Q: The target is the Stage 0 sporulation protein A homolog from Eubacterium, possibly a single domain of it.

Target sequence: MRLAFVDDDYGEIKKLTTMIDKELHGTVYSSCTKQLFSTGETFLSVWKPGMYDIVFLDIFMDQLTGVDVARQIRKTDASVKIIFCTTSNEFASESYCVDASFYLVKPFSQNMVHTMVQKLIKVDSRLSLFITLPNDRKLYLRDIIYGEYINHKIFIHTKSRNDISFRMSFGNFLELISPFSFLISCCKGIIVNLYEVINKENNCFILSDNSTIPISRRKIKEINNVYADFIFEKMKDKMLNDEAN

Starting nanobody, numbered sequentially: QVQLVESVGGLVQPGDSLRLSCAASGPNFNLYSMAWFRQVPGKEREFVSHIYIDGRTEYADSVEGRFTISRDSAKRTVYLQMNTLAPEDTAAYYCAAARGDWLGVDNPDIYDSWGQGTLVTVSS

Predicted starting complex, target first:
Amino acid sequence: MRLAFVDDDYGEIKKLTTMIDKELHGTVYSSCTKQLFSTGETFLSVWKPGMYDIVFLDIFMDQLTGVDVARQIRKTDASVKIIFCTTSNEFASESYCVDASFYLVKPFSQNMVHTMVQKLIKVDSRLSLFITLPNDRKLYLRDIIYGEYINHKIFIHTKSRNDISFRMSFGNFLELISPFSFLISCCKGIIVNLYEVINKENNCFILSDNSTIPISRRKIKEINNVYADFIFEKMKDKMLNDEAN
Amino acid sequence: QVQLVESVGGLVQPGDSLRLSCAASGPNFNLYSMAWFRQVPGKEREFVSHIYIDGRTEYADSVEGRFTISRDSAKRTVYLQMNTLAPEDTAAYYCAAARGDWLGVDNPDIYDSWGQGTLVTVSS
């Protein structure tokens, strides 16, 4: 799980992260990374879609506000969790407009952080999901758009546009990803992340990068059933998230 | 991305001092926070020390007061001054770099660049 903190108050960030670490202790999320940015401008200068799982934004910053940063994020990444940090709750309507996941009022309390962590853990179990590549590099599964096998290599097209290649047989790659039902092979030598499908038409998947991936004729019925089950489970999870808010 | 090369380590006696250096090549050295890790064969890499971009420092409890991390931006080099060495300090020492500032600097996953390591042996 990859966290970013955009706040010029280092002392406040340290207090918050100490409380988060206490809540994550003994979970699969205890090894999360935490990057610091003192301004919205420095954050946006390096940020790319899919780079972080959760972004904590202080609202009151000098040049760009946390709301301004959130608007920029939402132009290209609709799924990243945005948490606002503020001295008051008067920005609740702005939080709704940018689809914020949570709203923290300073000074932070352990109980408030507990509630936030419980909602994040319950809602999106994919935040920690990764595979280990042959060079010990972690590939986070939510960053995968699709993969293809070409000439003894696996090529992964990512949301961050830092595409990855590594030497592996397609069969070994299928085994590596087999625990994850949202990673499927719809045609020879191709893996699709179903979370990155924006449309299914003409026996093709249309992906979030506008790639078109054909579904092999032999697999059409199977893939239709797998995709229907995925959509059903995704809608069920969304209903549970809305109840928790 | 920076490339990191550690100085040659050595064989020393208990109570001796040794200074390691790590030369960085590549762009933007001033945008990187730097660290030292060490590894004994058969064990996980252990955090030793970290220096932030602004020069603030952190140390593992086992080395605090004995070891000093420093950096020289003009030479693009990070140093580890090791005083009062004991046999328990015998390890391969690794220089590491992370772009920007991070919390939890003992987490090896924040570092995107690593040296190849240098062996320090403190005789028993």

A: Every structure and binding outcome here is computed from models of the complex, not measured.

Q: The first trial makes G100L and G104E in the nanobody's CDR3. What do these glycines touch?

A: No contacts can be assigned, since the starting nanobody has no reliable pose. The pair is predicted to be strongly beneficial and gives the working design. L100 packs against target Q35, F37 and V46, while E104 forms a salt bridge with target K34, despite lying near the target's acidic D21. Either mutation, or both, could be responsible.

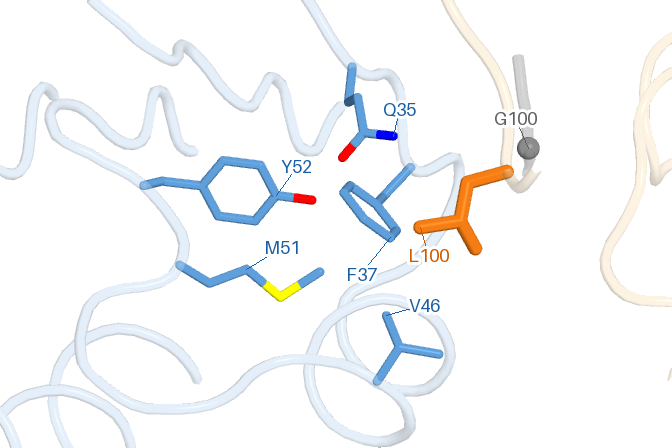
G100L near target Q35, F37 and V46, with the old side chain gray, the new one orange and target residues blue. Throughout, dashed lines are the polar contacts of just the one model drawn; the description keeps to bonds found in a majority of the models.

Q: What if E104P replaces that salt-bridging glutamate?

A: It is predicted to be strongly deleterious. Proline makes no lasting contact, and neighboring L103 stops packing on target T17 and K34. The salt bridge probably outweighs repulsion from D21, though proline may also distort the loop.

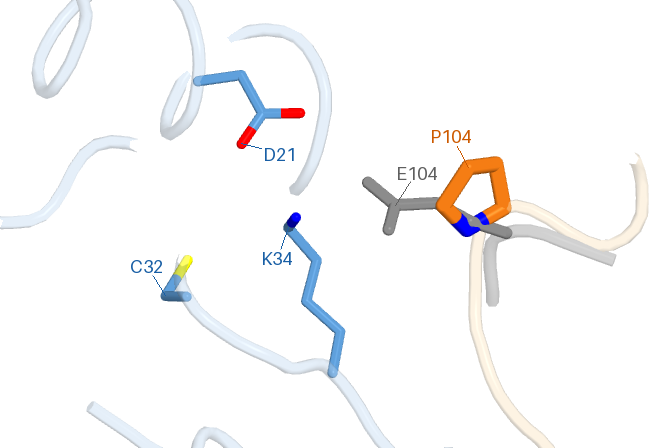
E104P with target D21, C32 and K34.

Q: In CDR2, R56 hydrogen-bonds to the target's D8 backbone and to Y10, which it also packs against. How does R56F fare?

A: The predicted effect is severely deleterious, leaving no dependable pose. At this stage the design may rely on hydrogen bonds that phenylalanine cannot supply.

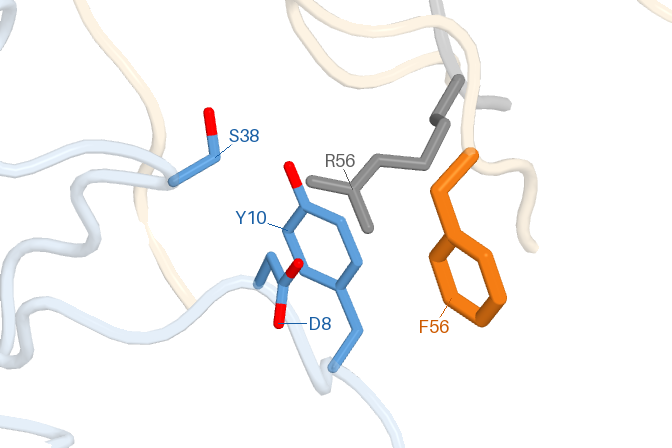
R56F with target D8, Y10 and S38.

Q: The binder's Y52 also rests against target Y10. What about Y52E?

A: This is predicted to be highly deleterious, and the placement becomes uncertain. A charged carboxylate is probably a poor substitute for a ring beside that tyrosine.

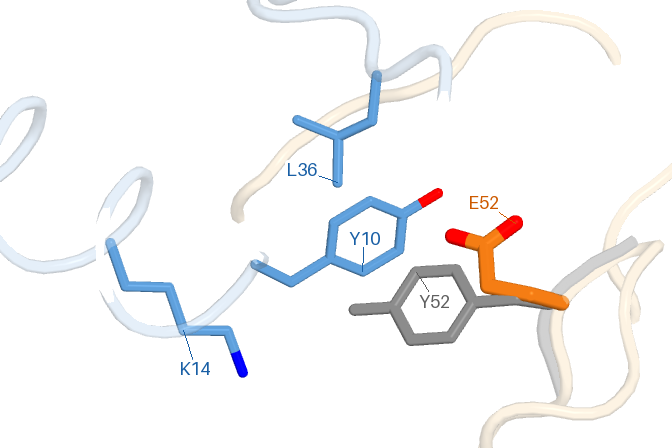
Y52E laid onto the earlier design's pose, with target Y10, K14 and L36.

Q: Next, R56L comes with L103Y. R56 engages target D8 and Y10; L103 touches target K14, T17, K34 and L36 and shares a backbone hydrogen bond with K34.

A: Together they are predicted to be strongly deleterious, with no convincing pose. Lost arginine hydrogen bonds or crowding by tyrosine could each explain it.

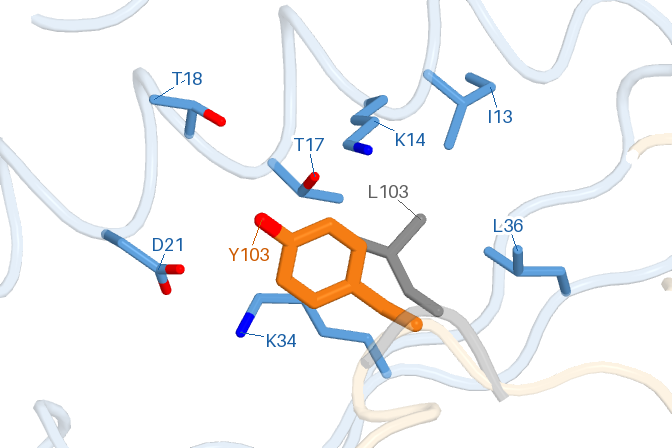
L103Y with target K14, T17, K34 and L36.

Q: V105 in CDR3 has no persistent target contact. Does V105P matter?

A: It is predicted to be very deleterious, and docking becomes unreliable. The contacts don't explain this; proline may constrain the loop unfavorably.

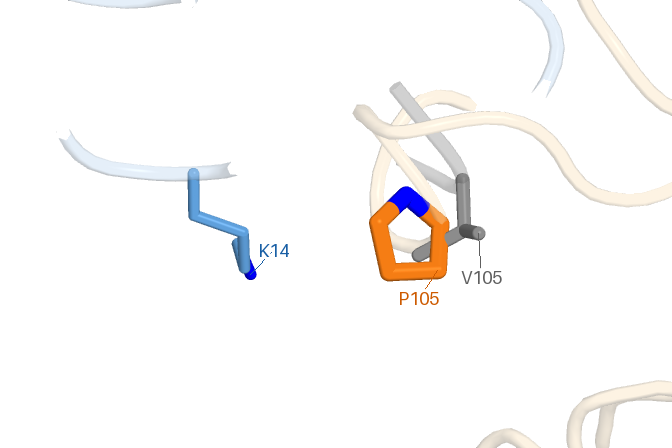
V105P with target K14.

Q: E58 in CDR2 forms a salt bridge with target K14. What does E58K do?

A: The reversal is predicted to be heavily deleterious, without a credible pose. Lysine facing lysine likely turns attraction into repulsion.

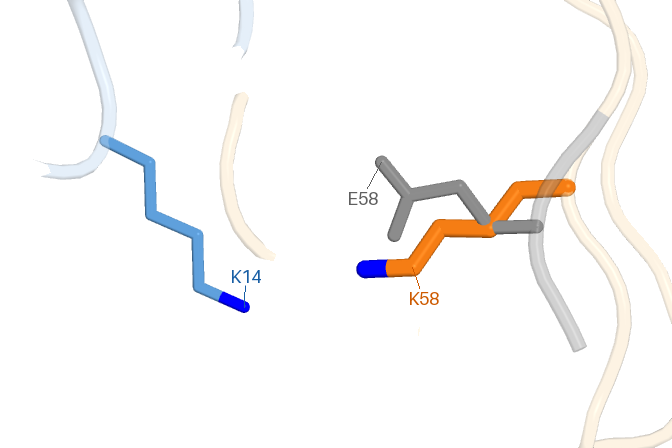
E58K with target K14.

Q: R99 in CDR3 only grazes target Q35. And R99G?

A: It is predicted to be strongly deleterious, with no well-defined complex. So faint a contact hardly accounts for that; glycine may leave the loop too flexible.

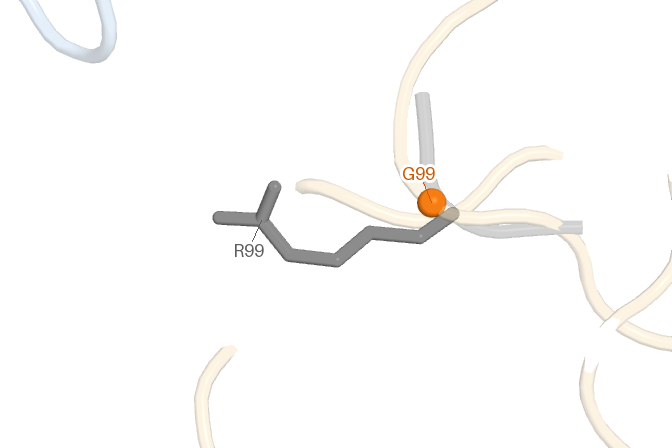
R99G, with no target residue close enough to draw.

Q: W102 lies against target T33 and Q35. How about W102S?

A: That is predicted to be deleterious. Serine only brushes target K34 and L36, and both L103's backbone bond and E104's salt bridge to K34 disappear. The broad ring probably helps seat the loop along this target strand.

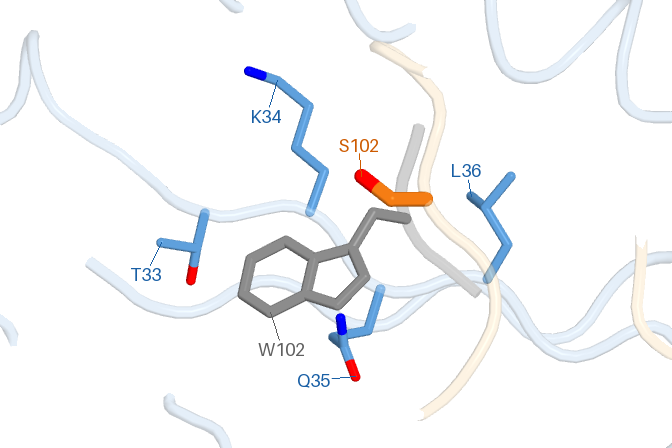
W102S with target T33, K34, Q35 and L36.

Q: L103A shortens the leucine that touches target K14, T17, K34 and L36. What follows?

A: It is predicted to be beneficial and joins the working design. Alanine keeps the backbone bond with K34 and packing on T17 and K34, and its backbone hydrogen-bonds to K14. Binder D101 gains packing on target Y10, while E104 packs on K34 and is no longer close to target D21. A smaller side chain seems to let the loop settle better.

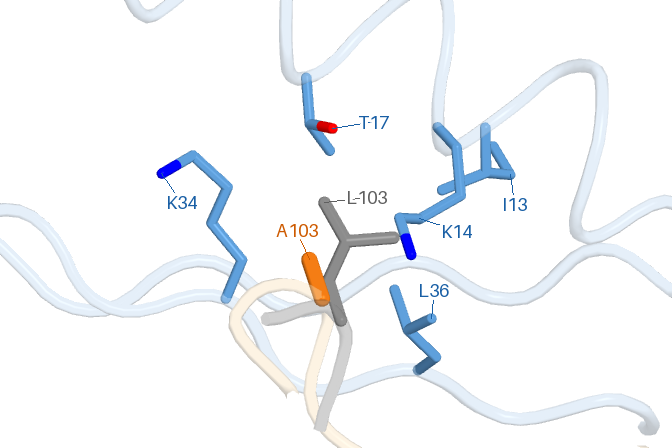
L103A with target K14, T17, K34 and L36.

Q: Now come D54A, R56W and P108E. D54 skims target S38, R56 bonds to the target's D8 backbone and packs on Y10, and P108 has no regular contact.

A: The set is predicted to be beneficial, and all three are carried forward. A54 packs on target Y10, W56 spreads over target D9, Y10 and G11, and E108 makes no sustained contact. Added nonpolar packing around Y10 may compensate for the lost hydrogen bond, but no single mutation can be credited.

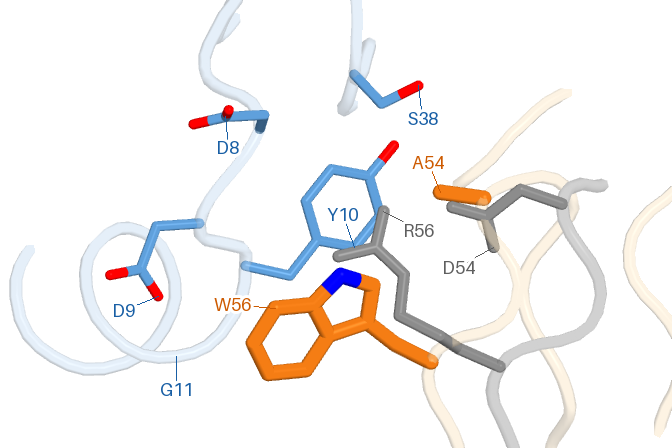
R56W and D54A with target D8, D9, Y10, G11 and S38.

Q: What of Y52D, R99W and D101V together? Binder Y52 and D101 both pack on target Y10 and L36. D101 also hydrogen-bonds to Y10 and, backbone to backbone, to L36, while R99 scarcely reaches target Q35.

A: The combination is predicted to be severely deleterious, with no trustworthy pose. Another acid at 52 is a plausible cause, given Y52E, but the other mutations may contribute.

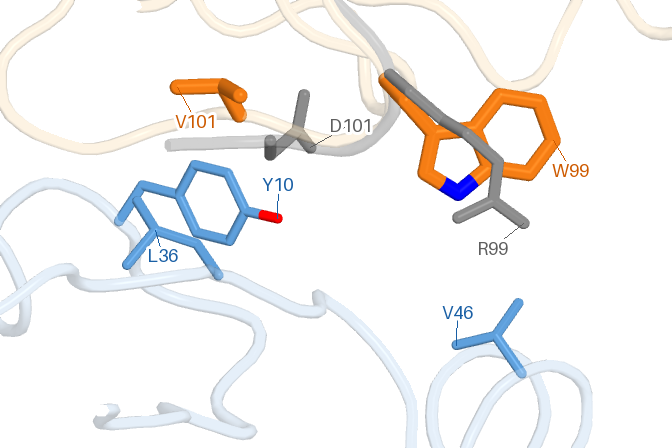
R99W and D101V laid onto the earlier design's pose, with target Y10, L36 and V46.

Q: Suppose R99P alone replaces that arginine and its faint contact with target Q35?

A: It is predicted to be neutral and is not kept. Proline grazes Q35 too, although L100 loses contact with target F37. Since proline is tolerated where glycine was not, loop shape may matter more here than charge.

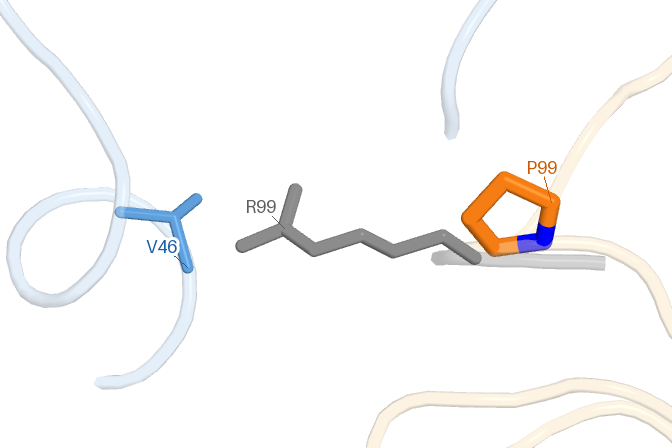
R99P with target V46.

Q: D101N and E104N turn two acids into amides. D101 bonds to target Y10 and L36, and E104 pairs with target K34. What happens?

A: The pair is predicted to be strongly deleterious. N101 holds on to L36 but loses Y10, and N104 only brushes target D21 and K34, although W56 gains packing on target D8. Losing the salt bridge is a likely cause, consistent with E104P, but the two effects cannot be separated.

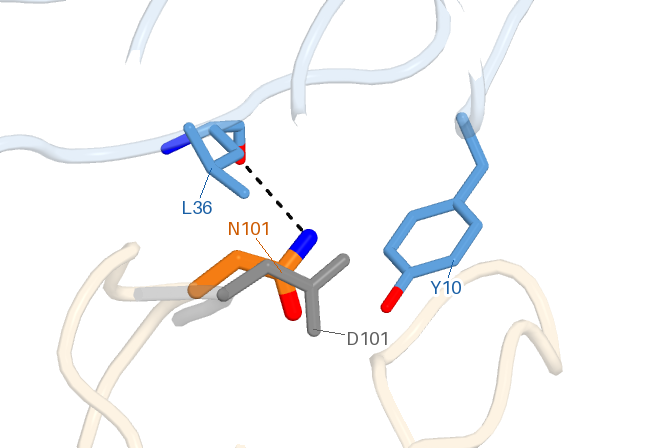
D101N with target Y10 and L36.

Q: W56 covers target D9, Y10 and G11. How does W56F compare?

A: The prediction is neutral, so tryptophan stays. Phenylalanine packs only on Y10, suggesting that this is the contact that counts. The same residue lost the pose as R56F, so the intervening mutations apparently changed what this position needs.

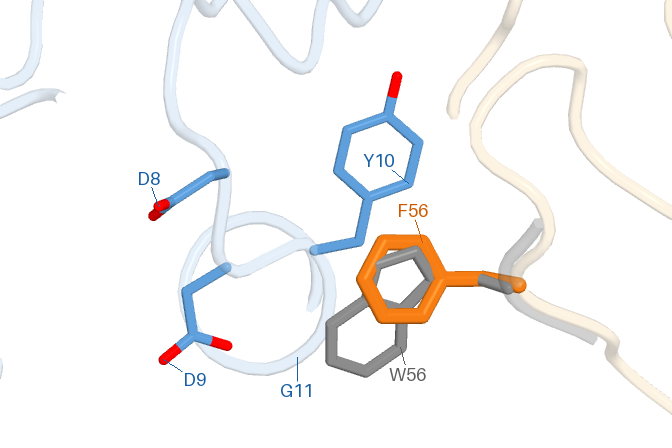
W56F with target D8, D9, Y10 and G11.

Q: Binder Y52 sits against target Y10 and L36. What about Y52R?

A: It is predicted to be highly deleterious, with no reliable placement. Both charges have now done poorly here, probably because this spot favors a nonpolar ring.

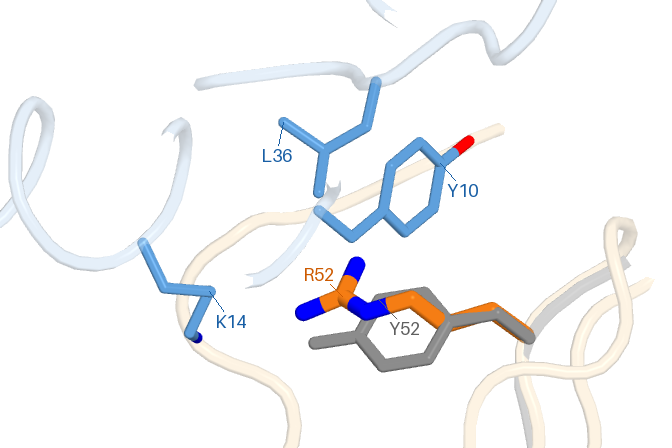
Y52R laid onto the earlier design's pose, with target Y10, K14 and L36.

Q: And Y52F, which removes the hydroxyl from that same ring?

A: This is predicted to be beneficial and enters the working design. F52 still packs on target Y10 and L36, while L100 loses target F37. The contacts don't explain the gain, though an unpaired hydroxyl may have been costly to bury.

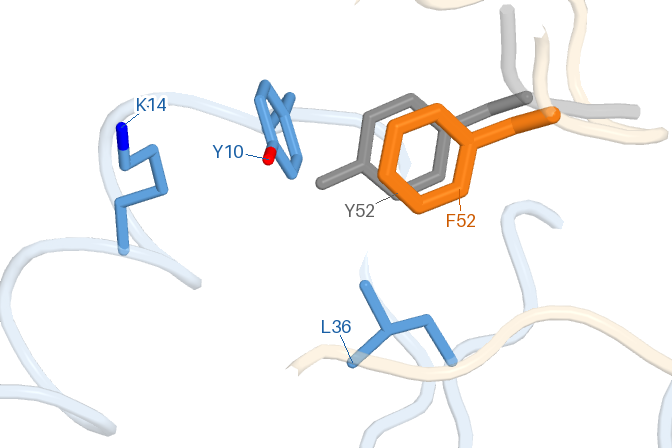
Y52F with target Y10, K14 and L36.

Q: Which design is best overall?

A: The one carrying Y52F, D54A, R56W, G100L, L103A, G104E and P108E. It has a confidently modeled interface and is predicted to bind far better than the start.

Final sequence: QVQLVESVGGLVQPGDSLRLSCAASGPNFNLYSMAWFRQVPGKEREFVSHIFIAGWTEYADSVEGRFTISRDSAKRTVYLQMNTLAPEDTAAYYCAAARLDWAEVDNEDIYDSWGQGTLVTVSS

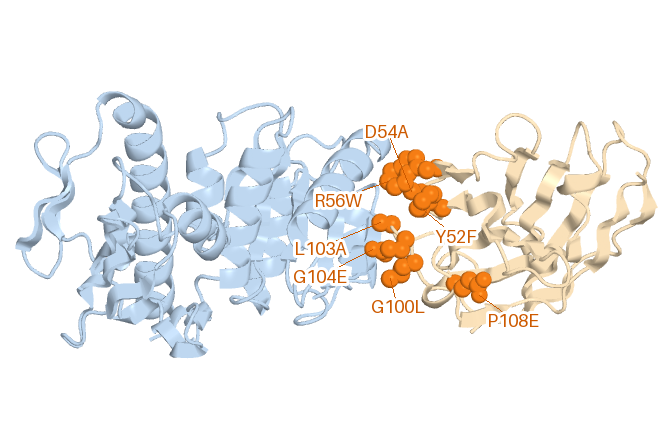
The whole final complex, with the target pale blue, the binder pale orange and side chains that differ from the start as orange spheres.

Q: What does this target want from a binder?

A: The predictions favor aromatic packing around target Y10 from CDR2: phenylalanine at binder position 52, which also touches target L36, and tryptophan or phenylalanine at 56 once the other mutations are present. They also favor acids facing the target's lysines, with E58 paired to K14 and E104 to K34.

CDR3 follows the target strand from T33 to L36, with backbone hydrogen bonds from D101 to L36 and from A103 to K34. Here the models prefer a large ring at 102 against target T33 and Q35 and a small side chain at 103. Leucine at 100 covers target Q35 and V46, though it was never tested alone.

The predictions argue against charge at binder position 52, lysine at 58, glycine at 99, serine at 102, proline at 104 or 105, and neutralizing D101 and E104 together.